The surface that this nanobody covered on a glutaredoxin from Desulfovibrionaceae ran from a pair of strands, across the neighboring loops, to a helix near the C-terminus. It mixed aromatic and aliphatic side chains with charges of both signs.

Here is the target: MRKHIDIVIWDSEADRLHAIERNLRVAMRNLGLFGGISCQSEPPLLGRMGLTGRVPVLEIDGLYWSRGHGRVFSPHECEELLARIMREDIPSPDQL

And here is the starting nanobody: QVQLQESGGGLVQPGGSLRLSCAASGDFLNFFNTGWYRQSPGKQRELVATITVRGRANHVYSVKGRFTISRENAKNAWYLQMNSLKPEDTGVYYCHAEDFLSDSSWGQGTQVTVSS

Co-folded model of the target and the binder:
Amino acid sequence: MRKHIDIVIWDSEADRLHAIERNLRVAMRNLGLFGGISCQSEPPLLGRMGLTGRVPVLEIDGLYWSRGHGRVFSPHECEELLARIMREDIPSPDQL
Amino acid sequence: QVQLQESGGGLVQPGGSLRLSCAASGDFLNFFNTGWYRQSPGKQRELVATITVRGRANHVYSVKGRFTISRENAKNAWYLQMNSLKPEDTGVYYCHAEDFLSDSSWGQGTQVTVSS
């Protein structure tokens, strides 16, 4: 079972970054997950990645999730996202 | 908030091929489950194929070996390559996506007609 997950928060707004990090830490604790949370907030980098009008965005395993421009991921949304990522690592019997 | 747009439908002779594309816009969101459904005249909408965010595809028996679903997560797009088309494949094809909260989004549909 996966126990480690590293998350990148893409956002330029400090209050949103802090709220999302808190919400992710609660979700990780509830799911028994460990791992790092890092932030990428520099405007030139956001522009080069095409994210300026789309943040906040979570990057996990090279995949990107959003709830909409300017919308903080809630504690429930963080927990559901991480739980769904864990479930995707378990092969479906139908896919074998 | 998320808009799905199909393209690639049309009229084709039996044995021909079409490639359907679905592009998602609006919020920048990778979906966990994406797929294609179809609705033939007089029938209910039915599943054709699904593909997960990790690339695990599933096709219904009637299209297995003829249709191939694929997805490009970086473009938030997925596709249905349809080969060896038969008249019974005629219908409106809808793209579908399920986000991480299990909420569904649907396209408006594209007509596929397989006829002589």
């Amino acid at each position: 079972m996966r126990k480690h997950i590293d998350i990148v928060i893409w956002d330029s707004e400090a209050d949103r970054l802090h709220a999302i990090e808190r919400n992710l830490r609660v979700a990780m604790r509830n799911l028994g997950l460990f791992g790092g949370i890092s932030c990428q907030s520099e405007p030139p980098l956001l522009g080069r990645m095409g994210l300026t009008g789309r943040v906040p965005v979570l990057e996990i395993d090279g995949l990107y999730w959003s709830r909409g421009h300017g919308r903080v991921f809630s504690p429930h949304e963080c927990e559901e996202l991480l739980a769904r990522i864990m479930r995707e690592d378990i092969p479906s019997p139908d896919q074998l | 908030q998320v808009q799905l747009q199909e393209s690639g439908g049309g009229l084709v002779q039996p044995g021909g091929s079409l490639r359907l594309s679905c592009a998602a816009s609006g919020d920048f969101l990778n979906f966990f489950n994406t797929g294609w459904y179809r609705q033939s005249p007089g029938k209910q909408r039915e599943l054709v194929a699904t593909i997960t965010v990790r690339g695990r595809a599933n096709h219904v028996y009637s299209v297995k070996g003829r249709f191939t679903i694929s997805r490009e997560n970086a473009k938030n797009a997925w596709y249905l390559q349809m080969n060896s088309l038969k008249p019974e494949d005629t219908g409106v094809y809808y793209c579908h996506a399920e986000d991480f909260l299990s909420d569904s989004s649907w396209g408006q549909g594209t007509q596929v007609t397989v006829s002589s």

All the structures and binding effects you will meet came from computation, not from experiment. Numbering runs sequentially along each chain, with no antibody scheme. Mutated residues are always the binder's, and the partners they touch are the target's. Each design was built on and compared with the best so far, the parent.

## Design 1: position 29

Leu29 to Met, in CDR1, was predicted to be neutral for binding. Leucine lay against Trp65, and the flexible methionine also reached Tyr64 and the target's Arg54. The wider reach brought no clear gain, so the starting design remained the parent.

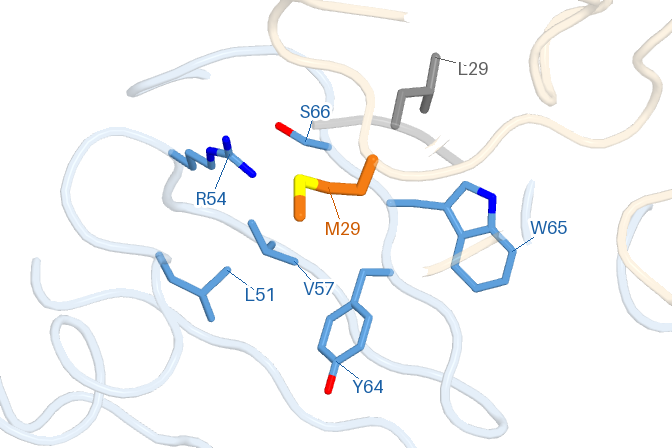
Leu29 to Met near the target's Arg54, Tyr64 and Trp65, with the old side chain gray, the new one orange and target residues blue. Here and below, any dashes link polar atoms that lie close in one sampled model; some don't hold up in repeat predictions, and the text doesn't count them.

## Design 2: position 100

Predicted affinity after Phe100 to Tyr, in CDR3, was reduced. Phenylalanine sat among Arg67, Phe73, Glu77, Glu80 and Leu81, its backbone hydrogen-bonded to Arg84. Tyrosine gained Trp65 but lost Phe73 and that bond, suggesting that the site accommodated a hydroxyl poorly.

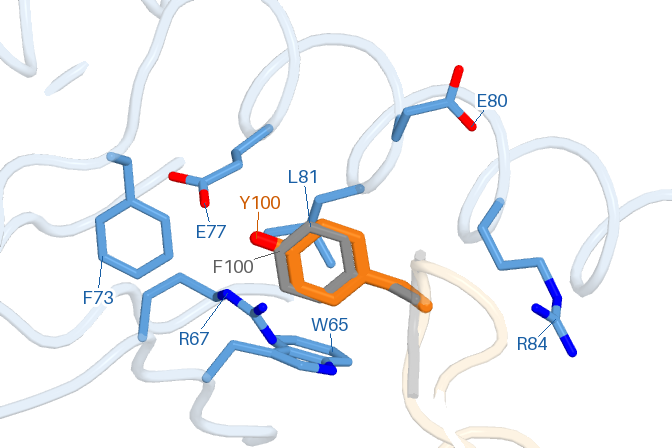
Phe100 to Tyr, with the target's Trp65, Phe73 and Arg84.

## Design 3: position 100

With Phe100 to Gln, modelled binding weakened. Glutamine hydrogen-bonded to Arg67 but gave up Phe73, Glu77 and the backbone bond to Arg84. A polar link apparently could not replace the ring's broad nonpolar face.

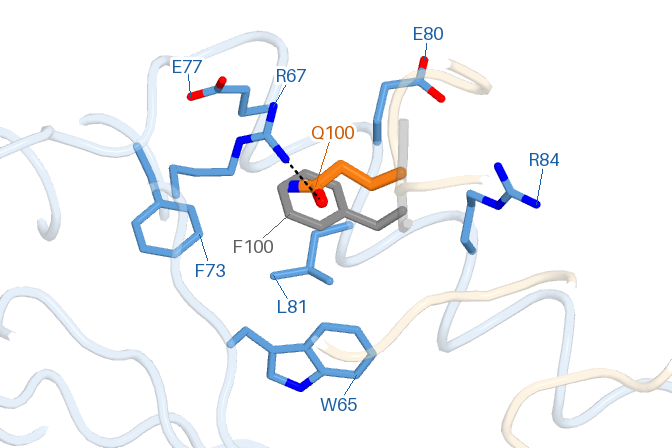
Phe100 to Gln, with the target's Arg67, Glu80 and Leu81.

## Design 4: position 100

Phe100 to Asn was computed to be unfavorable. Of the ring's partners, the short amide kept only Leu81, again pointing to a need for nonpolar bulk. Phe100 stayed.

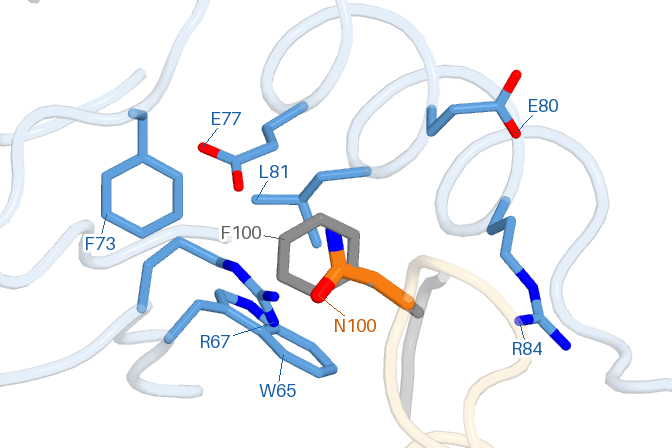
Phe100 to Asn, with the target's Phe73 and Leu81.

## Design 5: positions 52, 101 and 102

After Thr52 to Ile, Leu101 to Phe and Ser102 to Met, expected affinity fell. Position 52 only grazed Glu88 either way. Phe101 added Arg67 and His76 to leucine's partners, Glu77 and Glu80, while Met102 lost serine's hydrogen bond to Arg84. That loss may have mattered, but the mutations cannot be separated.

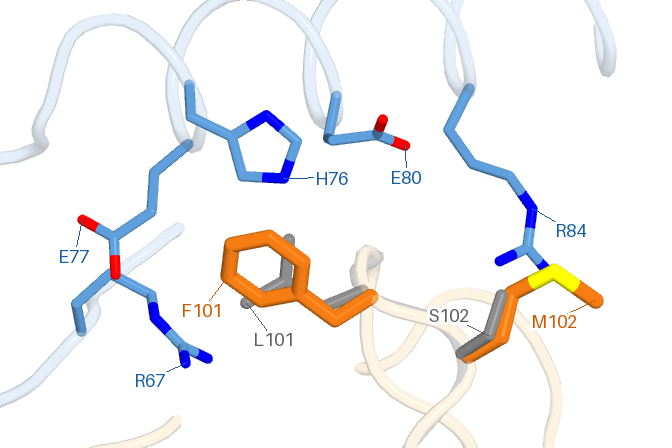
Leu101 to Phe and Ser102 to Met, with the target's His76, Glu77, Glu80 and Arg84.

## Design 6: position 32

With Phe32 to Asp, in CDR1, predicted binding weakened. The ring had spanned Trp65, Leu81, Arg84, Ile85 and Glu88, whereas aspartate kept only Arg84, through a salt bridge. An ion pair was probably poor compensation for uncovering that largely hydrophobic patch.

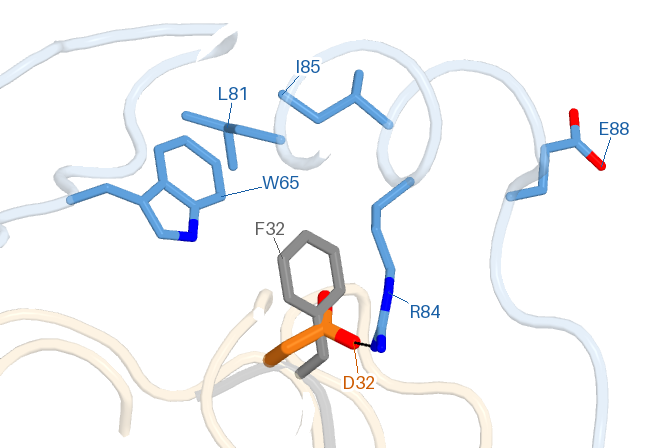
Phe32 to Asp, with the target's Trp65, Leu81, Arg84 and Ile85.

## Design 7: positions 29, 30 and 102

Leu29 to Ala, Asn30 to Arg and Ser102 to Asp were together unfavorable for modelled binding. Alanine let go of Trp65, and arginine lost asparagine's hydrogen bonds to the Tyr64 backbone. Asp102 turned the hydrogen bond with Arg84 into a salt bridge, but the CDR1 losses may have outweighed it.

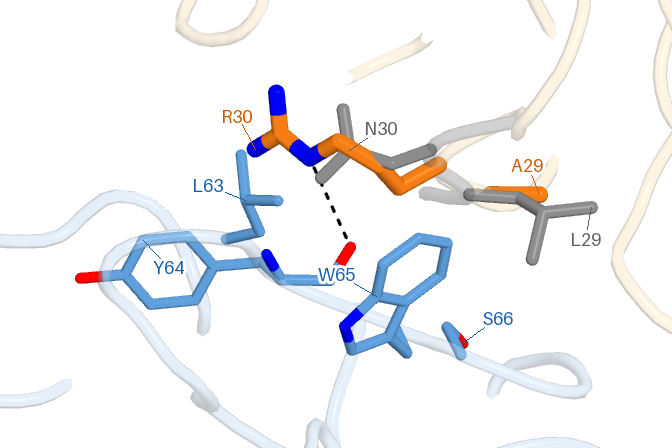
Leu29 to Ala and Asn30 to Arg, with the target's Tyr64, Trp65 and Ser66.

## Design 8: positions 28, 32 and 100

Computed affinity after Phe28 to Met, Phe32 to Leu and Phe100 to Thr dropped sharply. The rings had covered the target's Arg54, Trp65 and much of the helix. The variant could not be placed reliably, so its contacts are unknown, though the earlier designs make the loss of Phe100 a suspect.

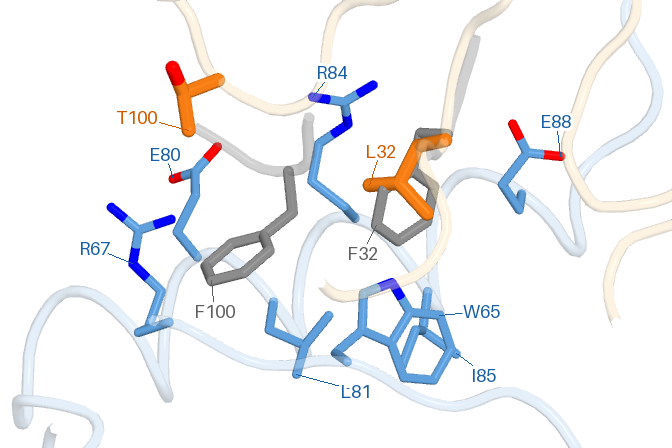
Phe32 to Leu and Phe100 to Thr, laid onto the parent's pose near the target's Trp65, Leu81 and Arg84.

## Design 9: positions 29, 32 and 99

With Leu29 to Met, Phe32 to Ile and Asp99 to Asn, predicted binding improved. Met29 kept Trp65 and added Val57, Tyr64 and a backbone hydrogen bond to Ser66. Ile32 retained only Trp65 and Arg84, and Asn99 lost aspartate's salt bridge to Arg67 and backbone bond to Arg84.

These contacts do not readily explain the gain, and Met29 alone had been neutral. The combination became the parent.

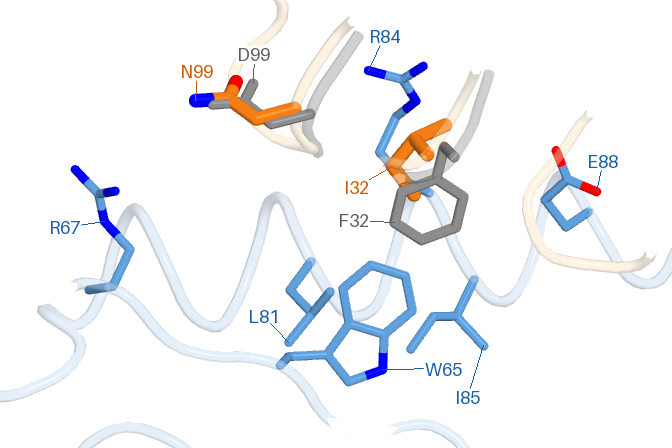
Phe32 to Ile and Asp99 to Asn, with the target's Trp65, Arg67 and Arg84.

## Design 10: position 52

Thr52 to Arg, in CDR2, was predicted to be favorable. In this parent, threonine hydrogen-bonded to Glu88. Arginine formed a salt bridge there, while the binder's Arg56 lost its own. The new pairing was perhaps better placed, despite the like charge of the target's Arg84 nearby. Arg52 was carried forward.

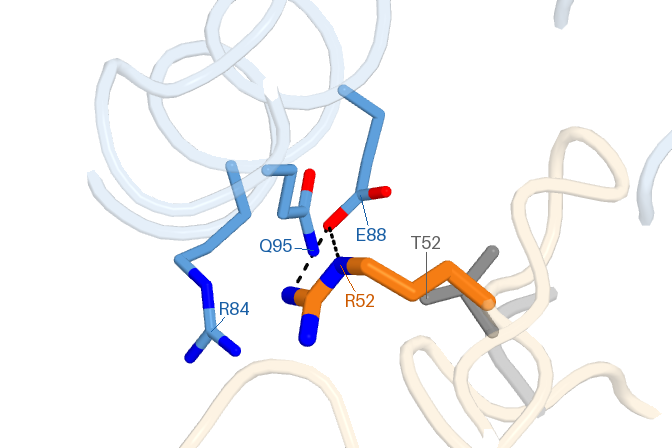
Thr52 to Arg, with the target's Arg84 and Glu88.

## Design 11: position 54

Modelled affinity after the binder's Arg54 to Asn was reduced. Arginine had formed salt bridges with Asp61 and Asp89, while asparagine reached only Glu88, hydrogen-bonding to its backbone. This acidic patch seemed to favor a long, positive side chain, even with the target's Arg2 close by.

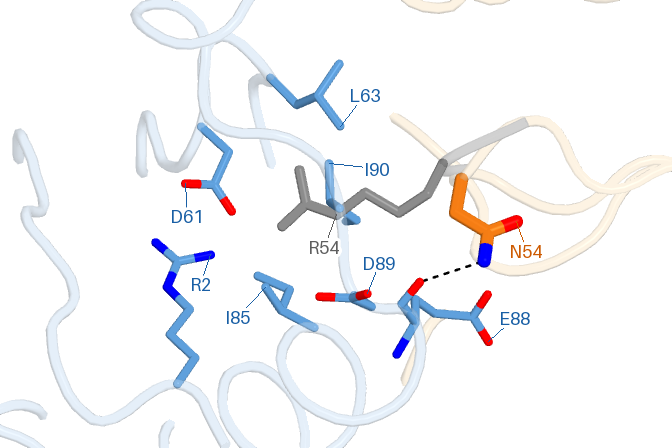
Arg54 to Asn, with the target's Asp61, Glu88 and Asp89.

## Design 12: position 27

With Asp27 to Gly, computed binding weakened greatly. In this parent, aspartate formed a salt bridge with the target's Arg54, and glycine held no lasting contact. Over in CDR2, Arg52 lost its bridge to Glu88 and Val53 lost Leu63 and Glu88, hinting that a looser CDR1 shifted the whole binder.

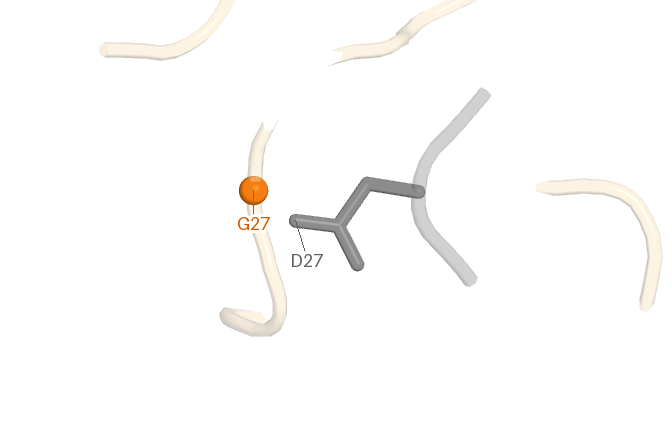
Asp27 to Gly, with the parent laid onto the new pose and no target residue close enough to draw.

## Design 13: position 101

Leu101 to Asp was predicted to be strongly unfavorable. Leucine rested against Arg67, Glu77 and Glu80. Aspartate formed a salt bridge with Arg67 but left both glutamates, which probably repelled it. The bridge from the binder's Arg52 to Glu88 also disappeared.

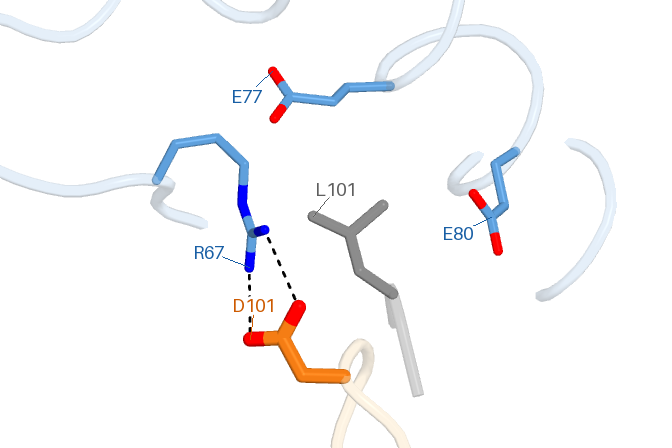
Leu101 to Asp, with the target's Arg67, Glu77 and Glu80.

## Design 14: position 28

Expected affinity after Phe28 to Trp improved. Phenylalanine had only skimmed the target's Met49, Gly50, Arg54 and Tyr64, whereas tryptophan settled against Arg67. A broad indole suits an arginine neighbor, which may have outweighed the binder's Asn30 losing a hydrogen bond to Tyr64. This became the parent.

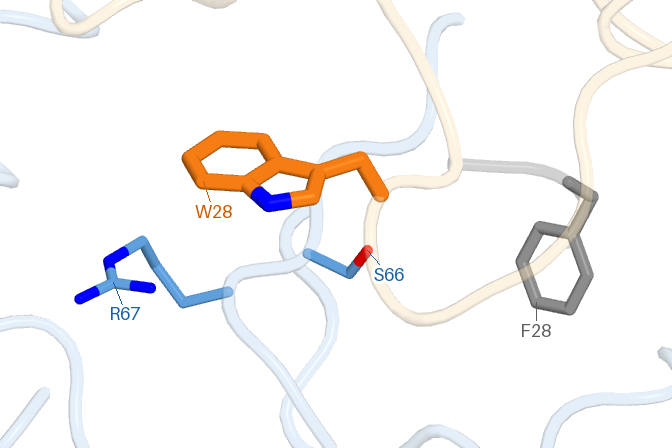
Phe28 to Trp, with the earlier binder laid onto the new pose near the target's Ser66 and Arg67.

## Design 15: positions 54, 99 and 101

With Arg54 to Ser, Asn99 to Ser and Leu101 to Ile, modelled binding fell steeply. Ser54 lost the bridges to Asp61 and Asp89, and Ile101 lost leucine's close fit against Glu77 and Glu80. Position 99 remained peripheral. The losses echoed designs 11 and 13, although their shares here are unknown.

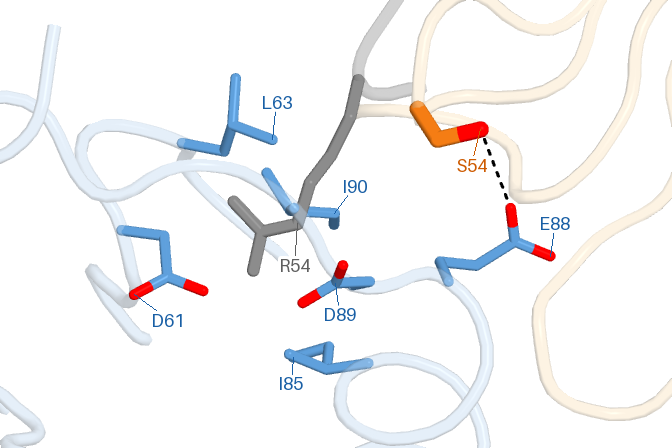
Arg54 to Ser, with the target's Asp61, Glu88 and Asp89.

## Design 16: position 27

Asp27 to Thr was computed to be highly unfavorable. Aspartate now lay against Gly68, its backbone hydrogen-bonded to Ser66. Threonine merely brushed Ser66, and the binder's Gly26 lost its backbone bond to the target's Arg54. Together with the glycine result, this suggested that aspartate helped position the loop.

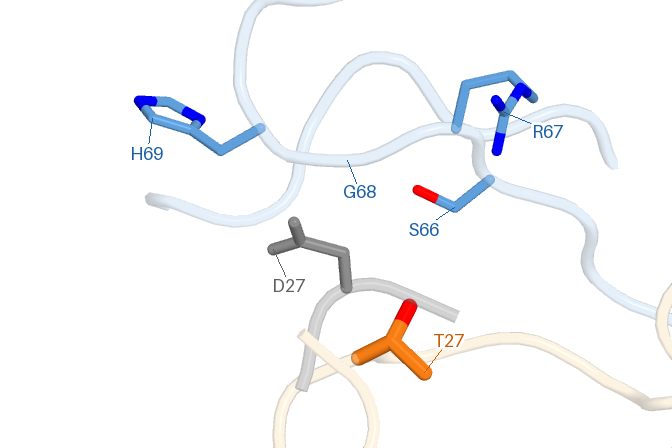
Asp27 to Thr, with the target's Ser66 and Gly68.

## Design 17: positions 28, 30 and 31

Predicted affinity after Trp28 to Gln, Asn30 to Leu and Phe31 to Met was much reduced. Glutamine scarcely reached Arg67, leucine kept Trp65 and added Leu63, and methionine lost phenylalanine's light touch on Trp65. The binder's Met29 also left Leu51 and Val57, so the loop probably sat less well overall.

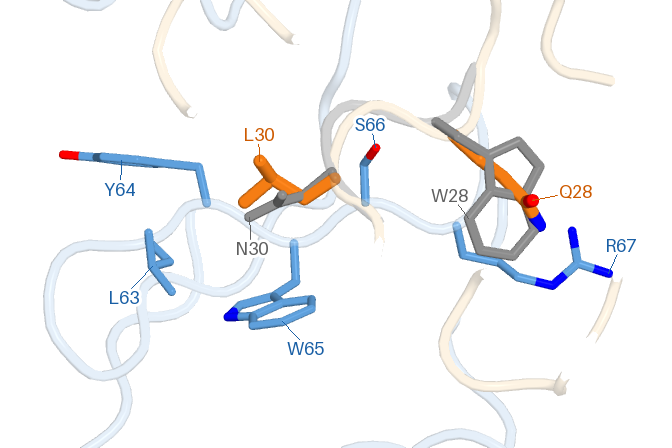
Trp28 to Gln and Asn30 to Leu, with the target's Leu63, Trp65 and Arg67.

## Design 18: position 31

With Phe31 to Pro, expected binding weakened. Little direct contact was at stake, just that light touch on Trp65. But Asp27 lost its backbone bond to Ser66 and Trp28 left Arg67, even as Asn30 gained a backbone bond to Tyr64. Phe31 may have helped shape CDR1.

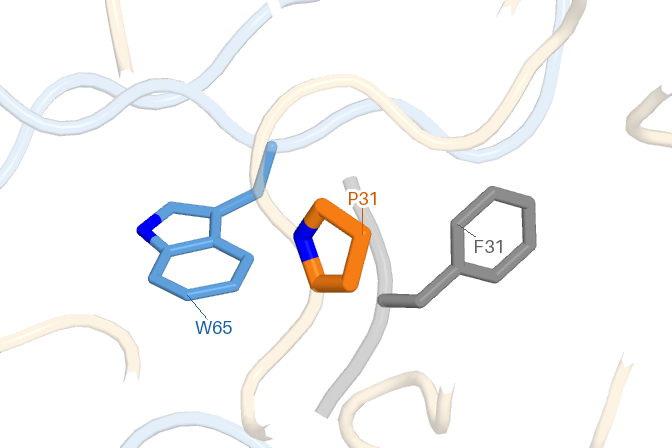
Phe31 to Pro, with the target's Trp65.

## Design 19: position 32

Ile32 to Trp was strongly unfavorable for predicted binding. Tryptophan added Ile85 and Glu88 to isoleucine's partners, Trp65 and Arg84. Yet Trp28 left Arg67, and the backbone bonds from Gly26 to the target's Arg54 and from Met29 to Ser66 were lost. The extra bulk probably displaced the loop.

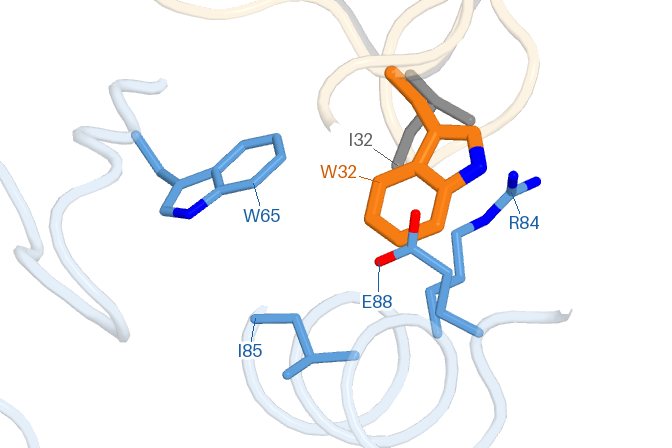
Ile32 to Trp, with the target's Trp65, Arg84, Ile85 and Glu88.

## The final design

The best overall was design 14, carrying Phe28 to Trp, Leu29 to Met, Phe32 to Ile, Thr52 to Arg and Asp99 to Asn. It was predicted to bind far better than the start, with a confidently modelled interface.

Here is its sequence: QVQLQESGGGLVQPGGSLRLSCAASGDWMNFINTGWYRQSPGKQRELVATIRVRGRANHVYSVKGRFTISRENAKNAWYLQMNSLKPEDTGVYYCHAENFLSDSSWGQGTQVTVSS

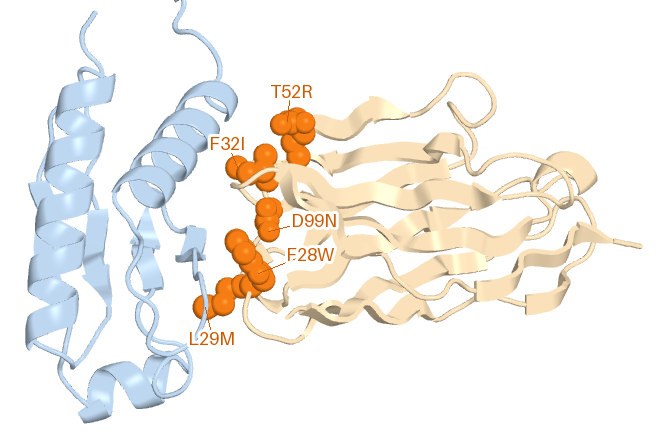
The final complex, with the target pale blue, the binder pale orange and side chains that differ from the start as orange spheres.

So what did this target want? In CDR1, the predictions favored Asp27 beside Ser66 and Gly68, and a large aromatic at 28 against Arg67. As part of a combination, they favored Met29 reaching toward Leu51 and Val57, and a moderately sized hydrophobic Ile32 against Trp65 and Arg84. In CDR2 they favored arginines, at 52 for Glu88 and at 54 for Asp61 and Asp89. In CDR3 they favored keeping Phe100 against Phe73 and Leu81, and Leu101 against Glu77 and Glu80.

The predictions argued against polar replacements at 100, acids at 32 or 101, short neutral residues at 54, and glycine or threonine at 27. They also disfavored proline at 31 and tryptophan at 32, both of which cost CDR1 its grip on the target's Ser66 and Arg67.